Designing a nanobody against a RelE/ParE family toxin

The site on this type II toxin-antitoxin system RelE/ParE family toxin poses a problem of mixed chemistry. Its helices carry nonpolar side chains among acidic and basic ones, with a short strand alongside, so a binder must cover greasy surface without stranding charges or backbone polar groups. All structures and binding effects here come from computation, not from experiment.

Target sequence: MAKITIKPQALSQFDEIVKSVIEFTGFETSGIRLQSDIFDKIEQIAFMPLSGRAREDGTRETFVRRYRIVYDYDRQADEVIILAIIHSSRLYPRL

Starting nanobody (VHH): DVQLQESGGGLVQAGGSLRLSCAASGSSISDYSIGWWRQAPGKEREFVARIIDGSTTLLADSVKGRFTISIDSAENTLALQMNRLKPEDTAVYYCFAIRRRLYWGQGTQVTVSS

The two are predicted to dock like this:
């Protein structure tokens, strides 16, 4: 399995998503289920780093529910770097 | 990098209490998103509790009102206070931490007898 590194921005996005889902639905259970699904997807990426769709900028993406996980895979280090966790309708990178 | 070591598991009668600890070494625990998962024999892992932003806590519905999660920054430990334990709380309890990588502890066994 590849090593997983999560960029600080991606971790902040993940936490904000979980809190936003709880606030929107009024149920902590909804946030907990989403959190679990995202963790499971990240582990799937570590197991099969090339399974995500290649993007034009050389990064990769995969989806869980309505969210996009954008990552890079360093084959020499066998390392997955999670760059963003965002709603699937958002553009990455905007900058 | 951080290493996580759980402790405080054991055998307890239903209605009893246990306090689990997760000691972190190598980094300050306050720099991580941290929490607890559990896995009973033959079952999928189940989320228990997590601290977001060092202040917002999430607790699974099955443990609300019975379990409390906290950080002791001075001791660099994460704690899970488990009260009014039930046989269905029997599992291996894992702490986890996220910042650069996802880190898991080795697990500590909690057994609640009826």
């Amino acid at each position: 399995m590849a090593k997983i590194t999560i960029k600080p921005q991606a971790l902040s996005q993940f936490d904000e998503i979980v809190k936003s889902v709880i606030e929107f639905t009024g149920f902590e259970t909804s946030g907990i289920r989403l959190q679990s699904d995202i963790f499971d997807k990240i582990e799937q990426i570590a197991f099969m780093p090339l399974s995500g769709r290649a993007r034009e900028d050389g990064t990769r993406e995969t989806f869980v529910r309505r969210y996009r996980i954008v990552y890079d895979y360093d084959r020499q280090a066998d390392e997955v770097i999670i760059l963003a966790i965002i709603h699937s309708s958002r553009l990455y990178p905007r900058l | 990098d951080v290493q996580l070591q759980e402790s405080g598991g054991g055998l307890v009668q239903a209605g009893g209490s246990l306090r689990l600890s997760c000691a972190a070494s190598g980094s300050s625990i306050s720099d991580y998103s941290i929490g607890w998962w559990r896995q009973a024999p033959g079952k999928e892992r189940e989320f228990v509790a997590r601290i977001i932003d060092g202040s917002t806590t999430l607790l699974a519905d099955s443990v609300k009102g019975r379990f409390t999660i906290s950080i002791d920054s001075a001791e660099n430990t994460l704690a899970l206070q488990m009260n009014r334990l039930k046989p269905e709380d029997t599992a291996v309890y894992y702490c986890f931490a996220i910042r650069r990588r996802l880190y898991w502890g080795q697990g500590t066994q909690v057994t609640v007898s009826s």

Residues are numbered sequentially along each chain, not by an antibody scheme. Edits are always in the binder, and each mutant is built on and compared with the current lead. At first this is the starting nanobody, which has no reliable modelled placement on the toxin, so its residues have no contacts to describe.

The first mutant, R50H/R101W, replaces an arginine in CDR2 and another in CDR3 with aromatic residues. It comes out behind in the prediction. Its placement is also uncertain, so contacts cannot explain the difference.

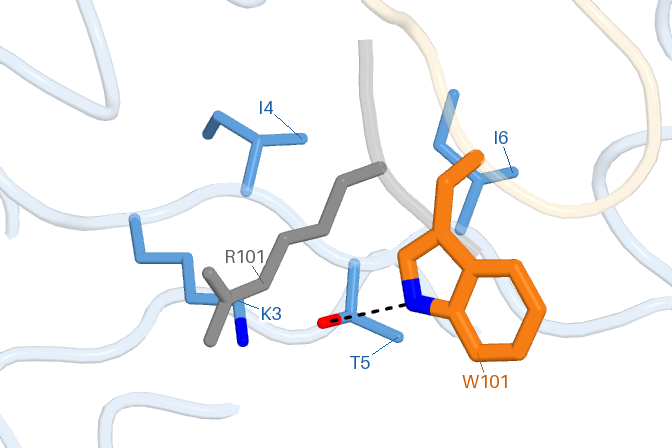
R101W near target K3, I4, T5 and I6, with the old side chain gray, the new one orange and target residues blue, as in the other close-ups. The close-ups each come from a single predicted structure, whose polar contacts are dashed; some don't hold up in repeat predictions, and the text doesn't count them.

R50L/R101G exchanges the same arginines for a leucine and a flexible glycine. The result is a predicted loss, again with no dependable binding geometry.

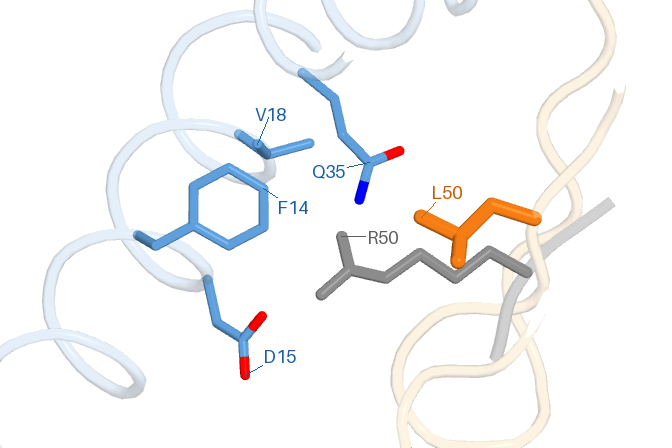
R50L with target F14, D15, V18 and Q35.

R50H/L102M keeps R101 and pairs the histidine with a more pliable nonpolar residue in CDR3. It is predicted to impair binding, and the complex remains undefined.

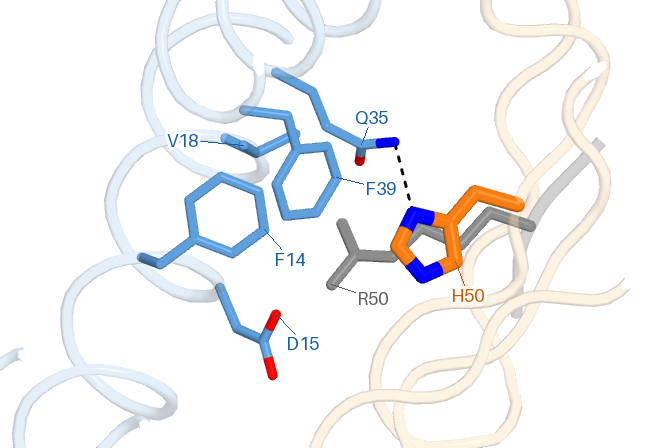
R50H with target F14, D15, V18, Q35 and F39.

R50V/R101W combines a short, branched side chain in CDR2 with tryptophan in CDR3. This mutant falls behind in the prediction and finds no settled position on the toxin.

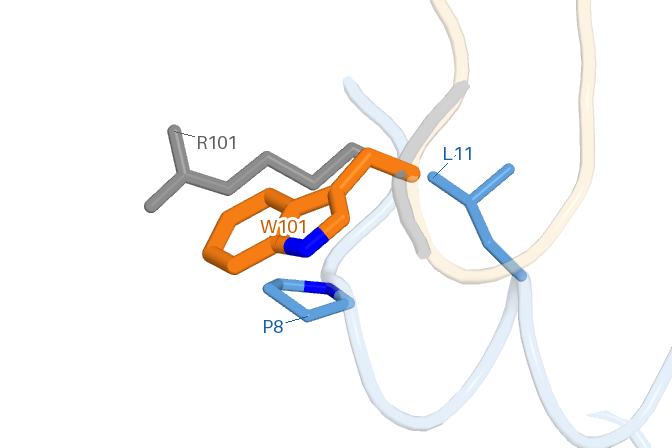
R101W with target P8 and L11, the old binder overlaid on the new pose.

R50L/R101Y returns to leucine at 50, this time with tyrosine at 101. The pair gives a predicted loss, with no trustworthy interface to interpret.

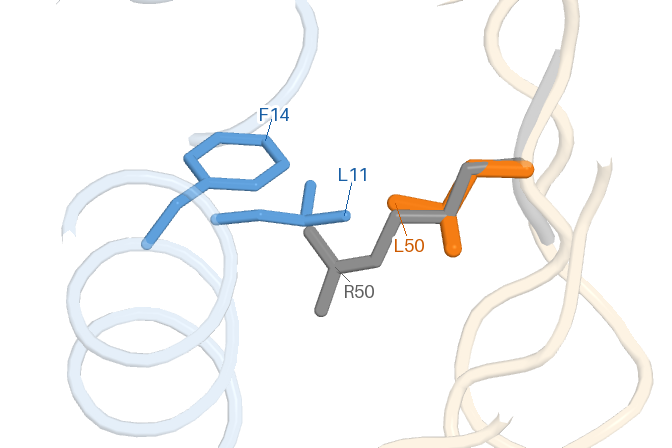
R50L with target L11 and F14, the old binder overlaid on the new pose.

R50Y/R101W puts large rings in place of both arginines. Predicted binding is impaired, and the docking stays uncertain.

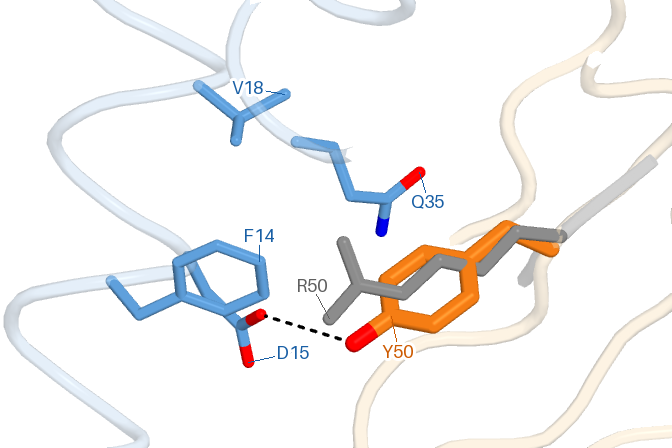
R50Y with target F14, D15, V18 and Q35.

R50W/F96G adds a ring in CDR2 and removes one at the base of CDR3. It comes out behind in the prediction, still without a clear placement. Every mutant so far gives up R50, which suggests that this arginine is useful, although each also carries a second edit.

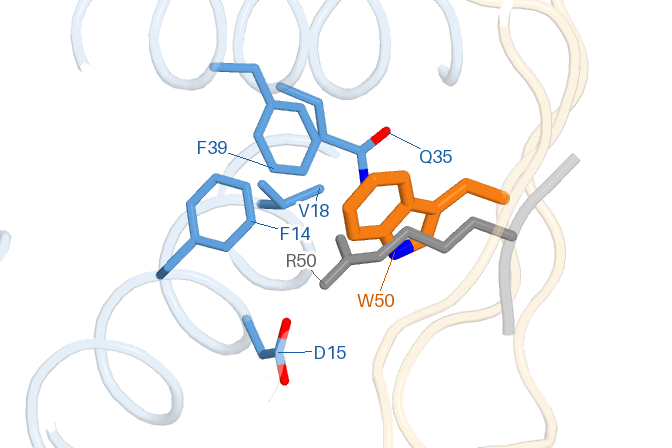
R50W with target F14, D15, V18, Q35 and F39.

D53S/L59F/R101L removes an acid and adds a ring in CDR2, and makes position 101 nonpolar. It brings a large predicted gain and becomes the current lead. The binder now has a defined pose, with L101 packed against target F39 and I42. Binder S53 only grazes target D15 and K19, and F59 is similarly peripheral to target E28 and I32. Leucine plausibly suits the nonpolar patch better than arginine does, but the three edits are not tested separately.

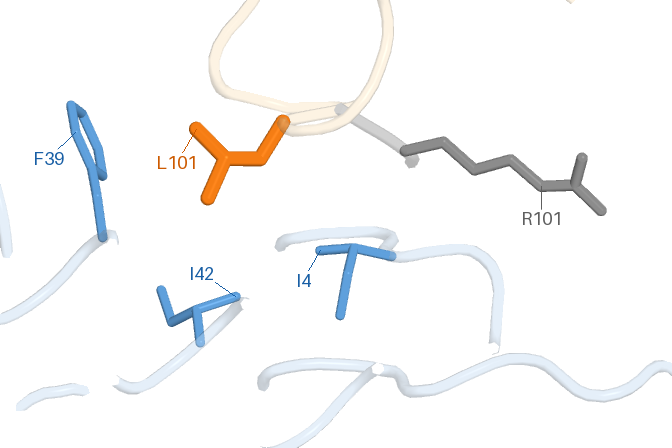
R101L with target I4, F39 and I42, the old binder overlaid on the new pose.

T56P/L58M alters CDR2, where T56 lightly touches target K19 and L58 rests against target E28 and I32. The predicted loss is large, and the pose is no longer reliable. Proline may distort the loop, or methionine may fit less snugly than leucine.

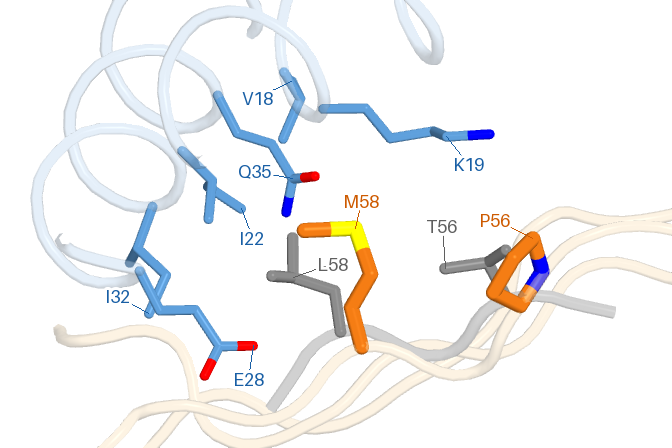
L58M and T56P with target V18, K19, I22, E28, I32 and Q35.

L58I/R99K makes two conservative swaps. Besides the L58 contacts with target E28 and I32, it involves R99 in CDR3, which packs against target P8 and L11 and hydrogen bonds to the backbone of target I6, partly through its own backbone. The mutant comes out far behind in the prediction, with no secure placement. Shape may matter beyond chemical class here: isoleucine branches closer to the backbone, and lysine lacks arginine's flat group of hydrogen-bond donors.

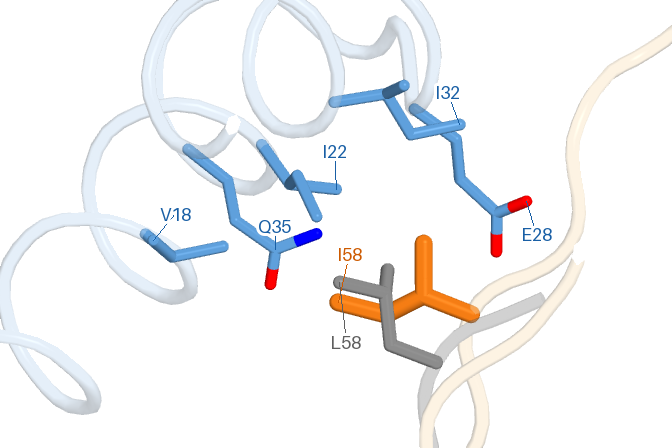
L58I with target V18, I22, E28, I32 and Q35.

R50K/I98Y changes two residues in the heart of the interface. R50 forms a salt bridge with target D15 and both hydrogen bonds to and lies against target Q35, while I98 contacts target L11 and F39. The edits are predicted to impair binding severely, and the defined pose disappears. Lysine may be unable to serve both polar partners, and tyrosine may be too large for its space.

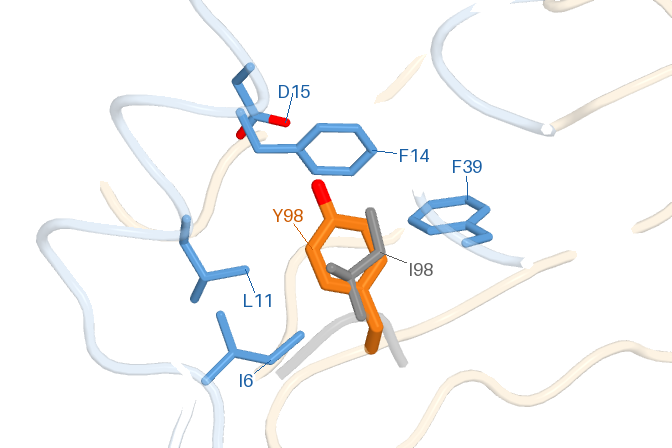
I98Y with target I6, L11, F14, D15 and F39.

S53D/F59V restores the original aspartate and shrinks residue 59. The outgoing serine just brushes target D15 and K19, as the phenylalanine does target E28 and I32. This is a predicted gain, and the mutant becomes the current lead. D53 forms a salt bridge with target K19, though it also sits near the like charge of target D15, while V59 remains marginal. The salt bridge is a likely contributor, and the earlier large predicted gain probably owed little to serine.

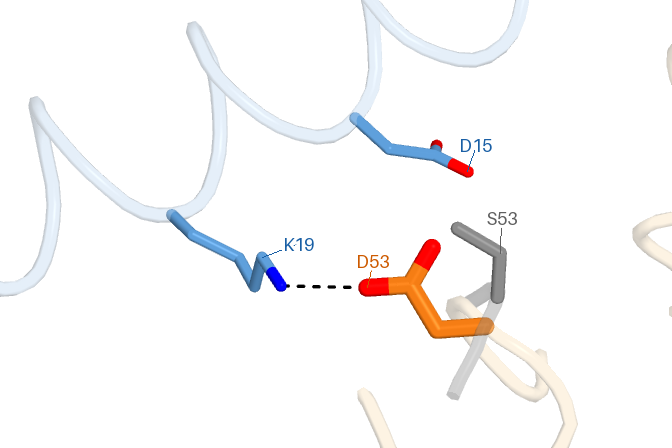
S53D with target D15 and K19.

L58K/R100Y puts a charge where leucine lies against target E28 and I32, and a ring where arginine skims target I4 and T5. A large predicted loss follows, with no dependable pose. Lysine might seem a good partner for target E28, but it may cover I32 poorly. All three replacements of L58 accompany large predicted losses, which points to a preference for leucine, though none is tested alone.

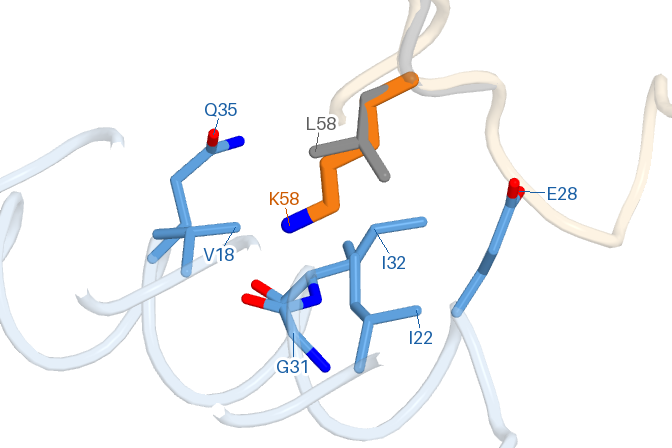
L58K with target V18, I22, E28, G31, I32 and Q35, the variant overlaid on the earlier design's pose.

I52L/I98V reshapes the CDR2 residue lying against target D15 and K19 and trims the CDR3 residue touching target L11 and F39. It is predicted to improve binding and is carried forward as the current lead. Both new side chains keep the same partners. Elsewhere, binder V59 gains a backbone hydrogen bond with target E28, and binder D53 is no longer close to target D15. A small reseating that eases repulsion could explain the result, but neither edit can be credited alone.

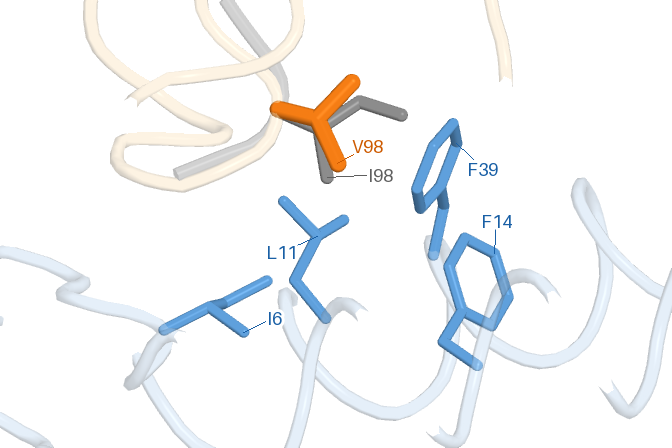
I98V with target I6, L11, F14 and F39.

R100G/L101P replaces an arginine that now hydrogen bonds to the backbone of target I4, along with the leucine that covers target F39 and I42. It comes out far behind in the prediction. CDR3 shifts along the target strand: G100 pairs backbones with target I6, binder L102 does so with target I4, and P101 only grazes target I4 and T5. Binder V98 trades target F39 for I6, L52 leaves target D15, V59 loses its bond to target E28, and framework E44 approaches the like charge of target D40. The new backbone bonds apparently cannot make up for this disruption and the lost nonpolar packing.

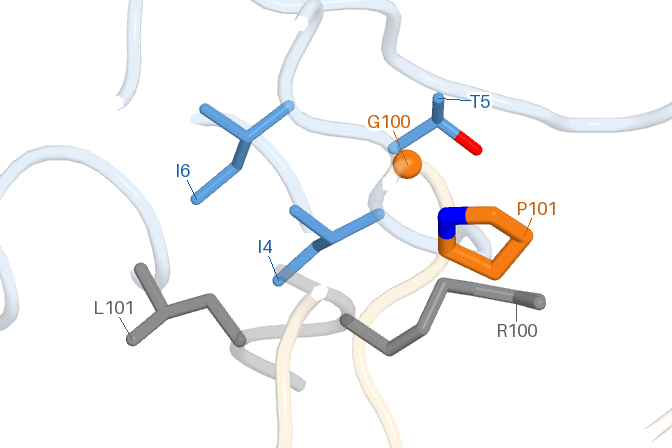
L101P and R100G with target I4, T5 and I6, the old binder overlaid on the new pose.

F96Y/V98I adds a hydroxyl to the ring that contacts target F39 and restores isoleucine beside target L11 and F39. The predicted loss is large, and the placement becomes uncertain. Because earlier leads dock with I98, the hydroxyl is the stronger suspect, perhaps crowded or buried without a partner. A poor match between I98 and the binder's newer L52 is also possible.

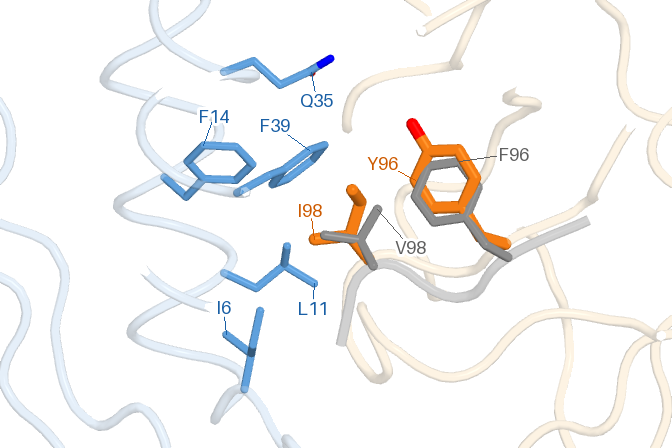
V98I and F96Y with target I6, L11, F14, Q35 and F39.

The best design overall carries I52L/L59V/I98V/R101L relative to the start. It comes out far ahead of the starting nanobody in the prediction, with moderate confidence in its modelled interface.

Final sequence: DVQLQESGGGLVQAGGSLRLSCAASGSSISDYSIGWWRQAPGKEREFVARILDGSTTLVADSVKGRFTISIDSAENTLALQMNRLKPEDTAVYYCFAVRRLLYWGQGTQVTVSS

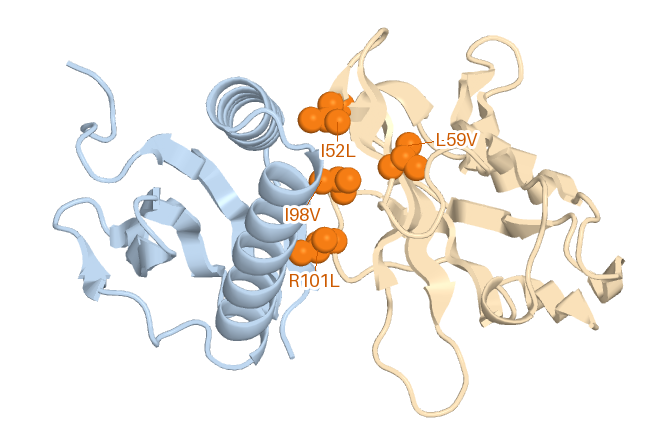
The final complex, with the target pale blue, the binder pale orange and side chains that differ from the start as orange spheres.

The predictions favor a nonpolar CDR3 face over target L11, F39 and I42: phenylalanine at 96, a compact aliphatic residue at 98 and leucine at 101. Binder R99 and R100 hydrogen bond to the target backbone at I6 and I4, and L102 packs beside target M1, I4 and E43. In CDR2 they favor arginine at 50 for target D15 and Q35, an acid at 53 for target K19, and leucines at 52 and 58, the latter joining framework F47 against target I32. The unedited framework adds salt bridges from R45 to target E43 and from K64 to target E28.

With the caution that every edit comes in company, the predictions argue against replacing binder R50, L58 or R99, even with similar residues. They also disfavor tyrosine at 96 or 98, and proline or glycine at the tested positions in the contacting loops.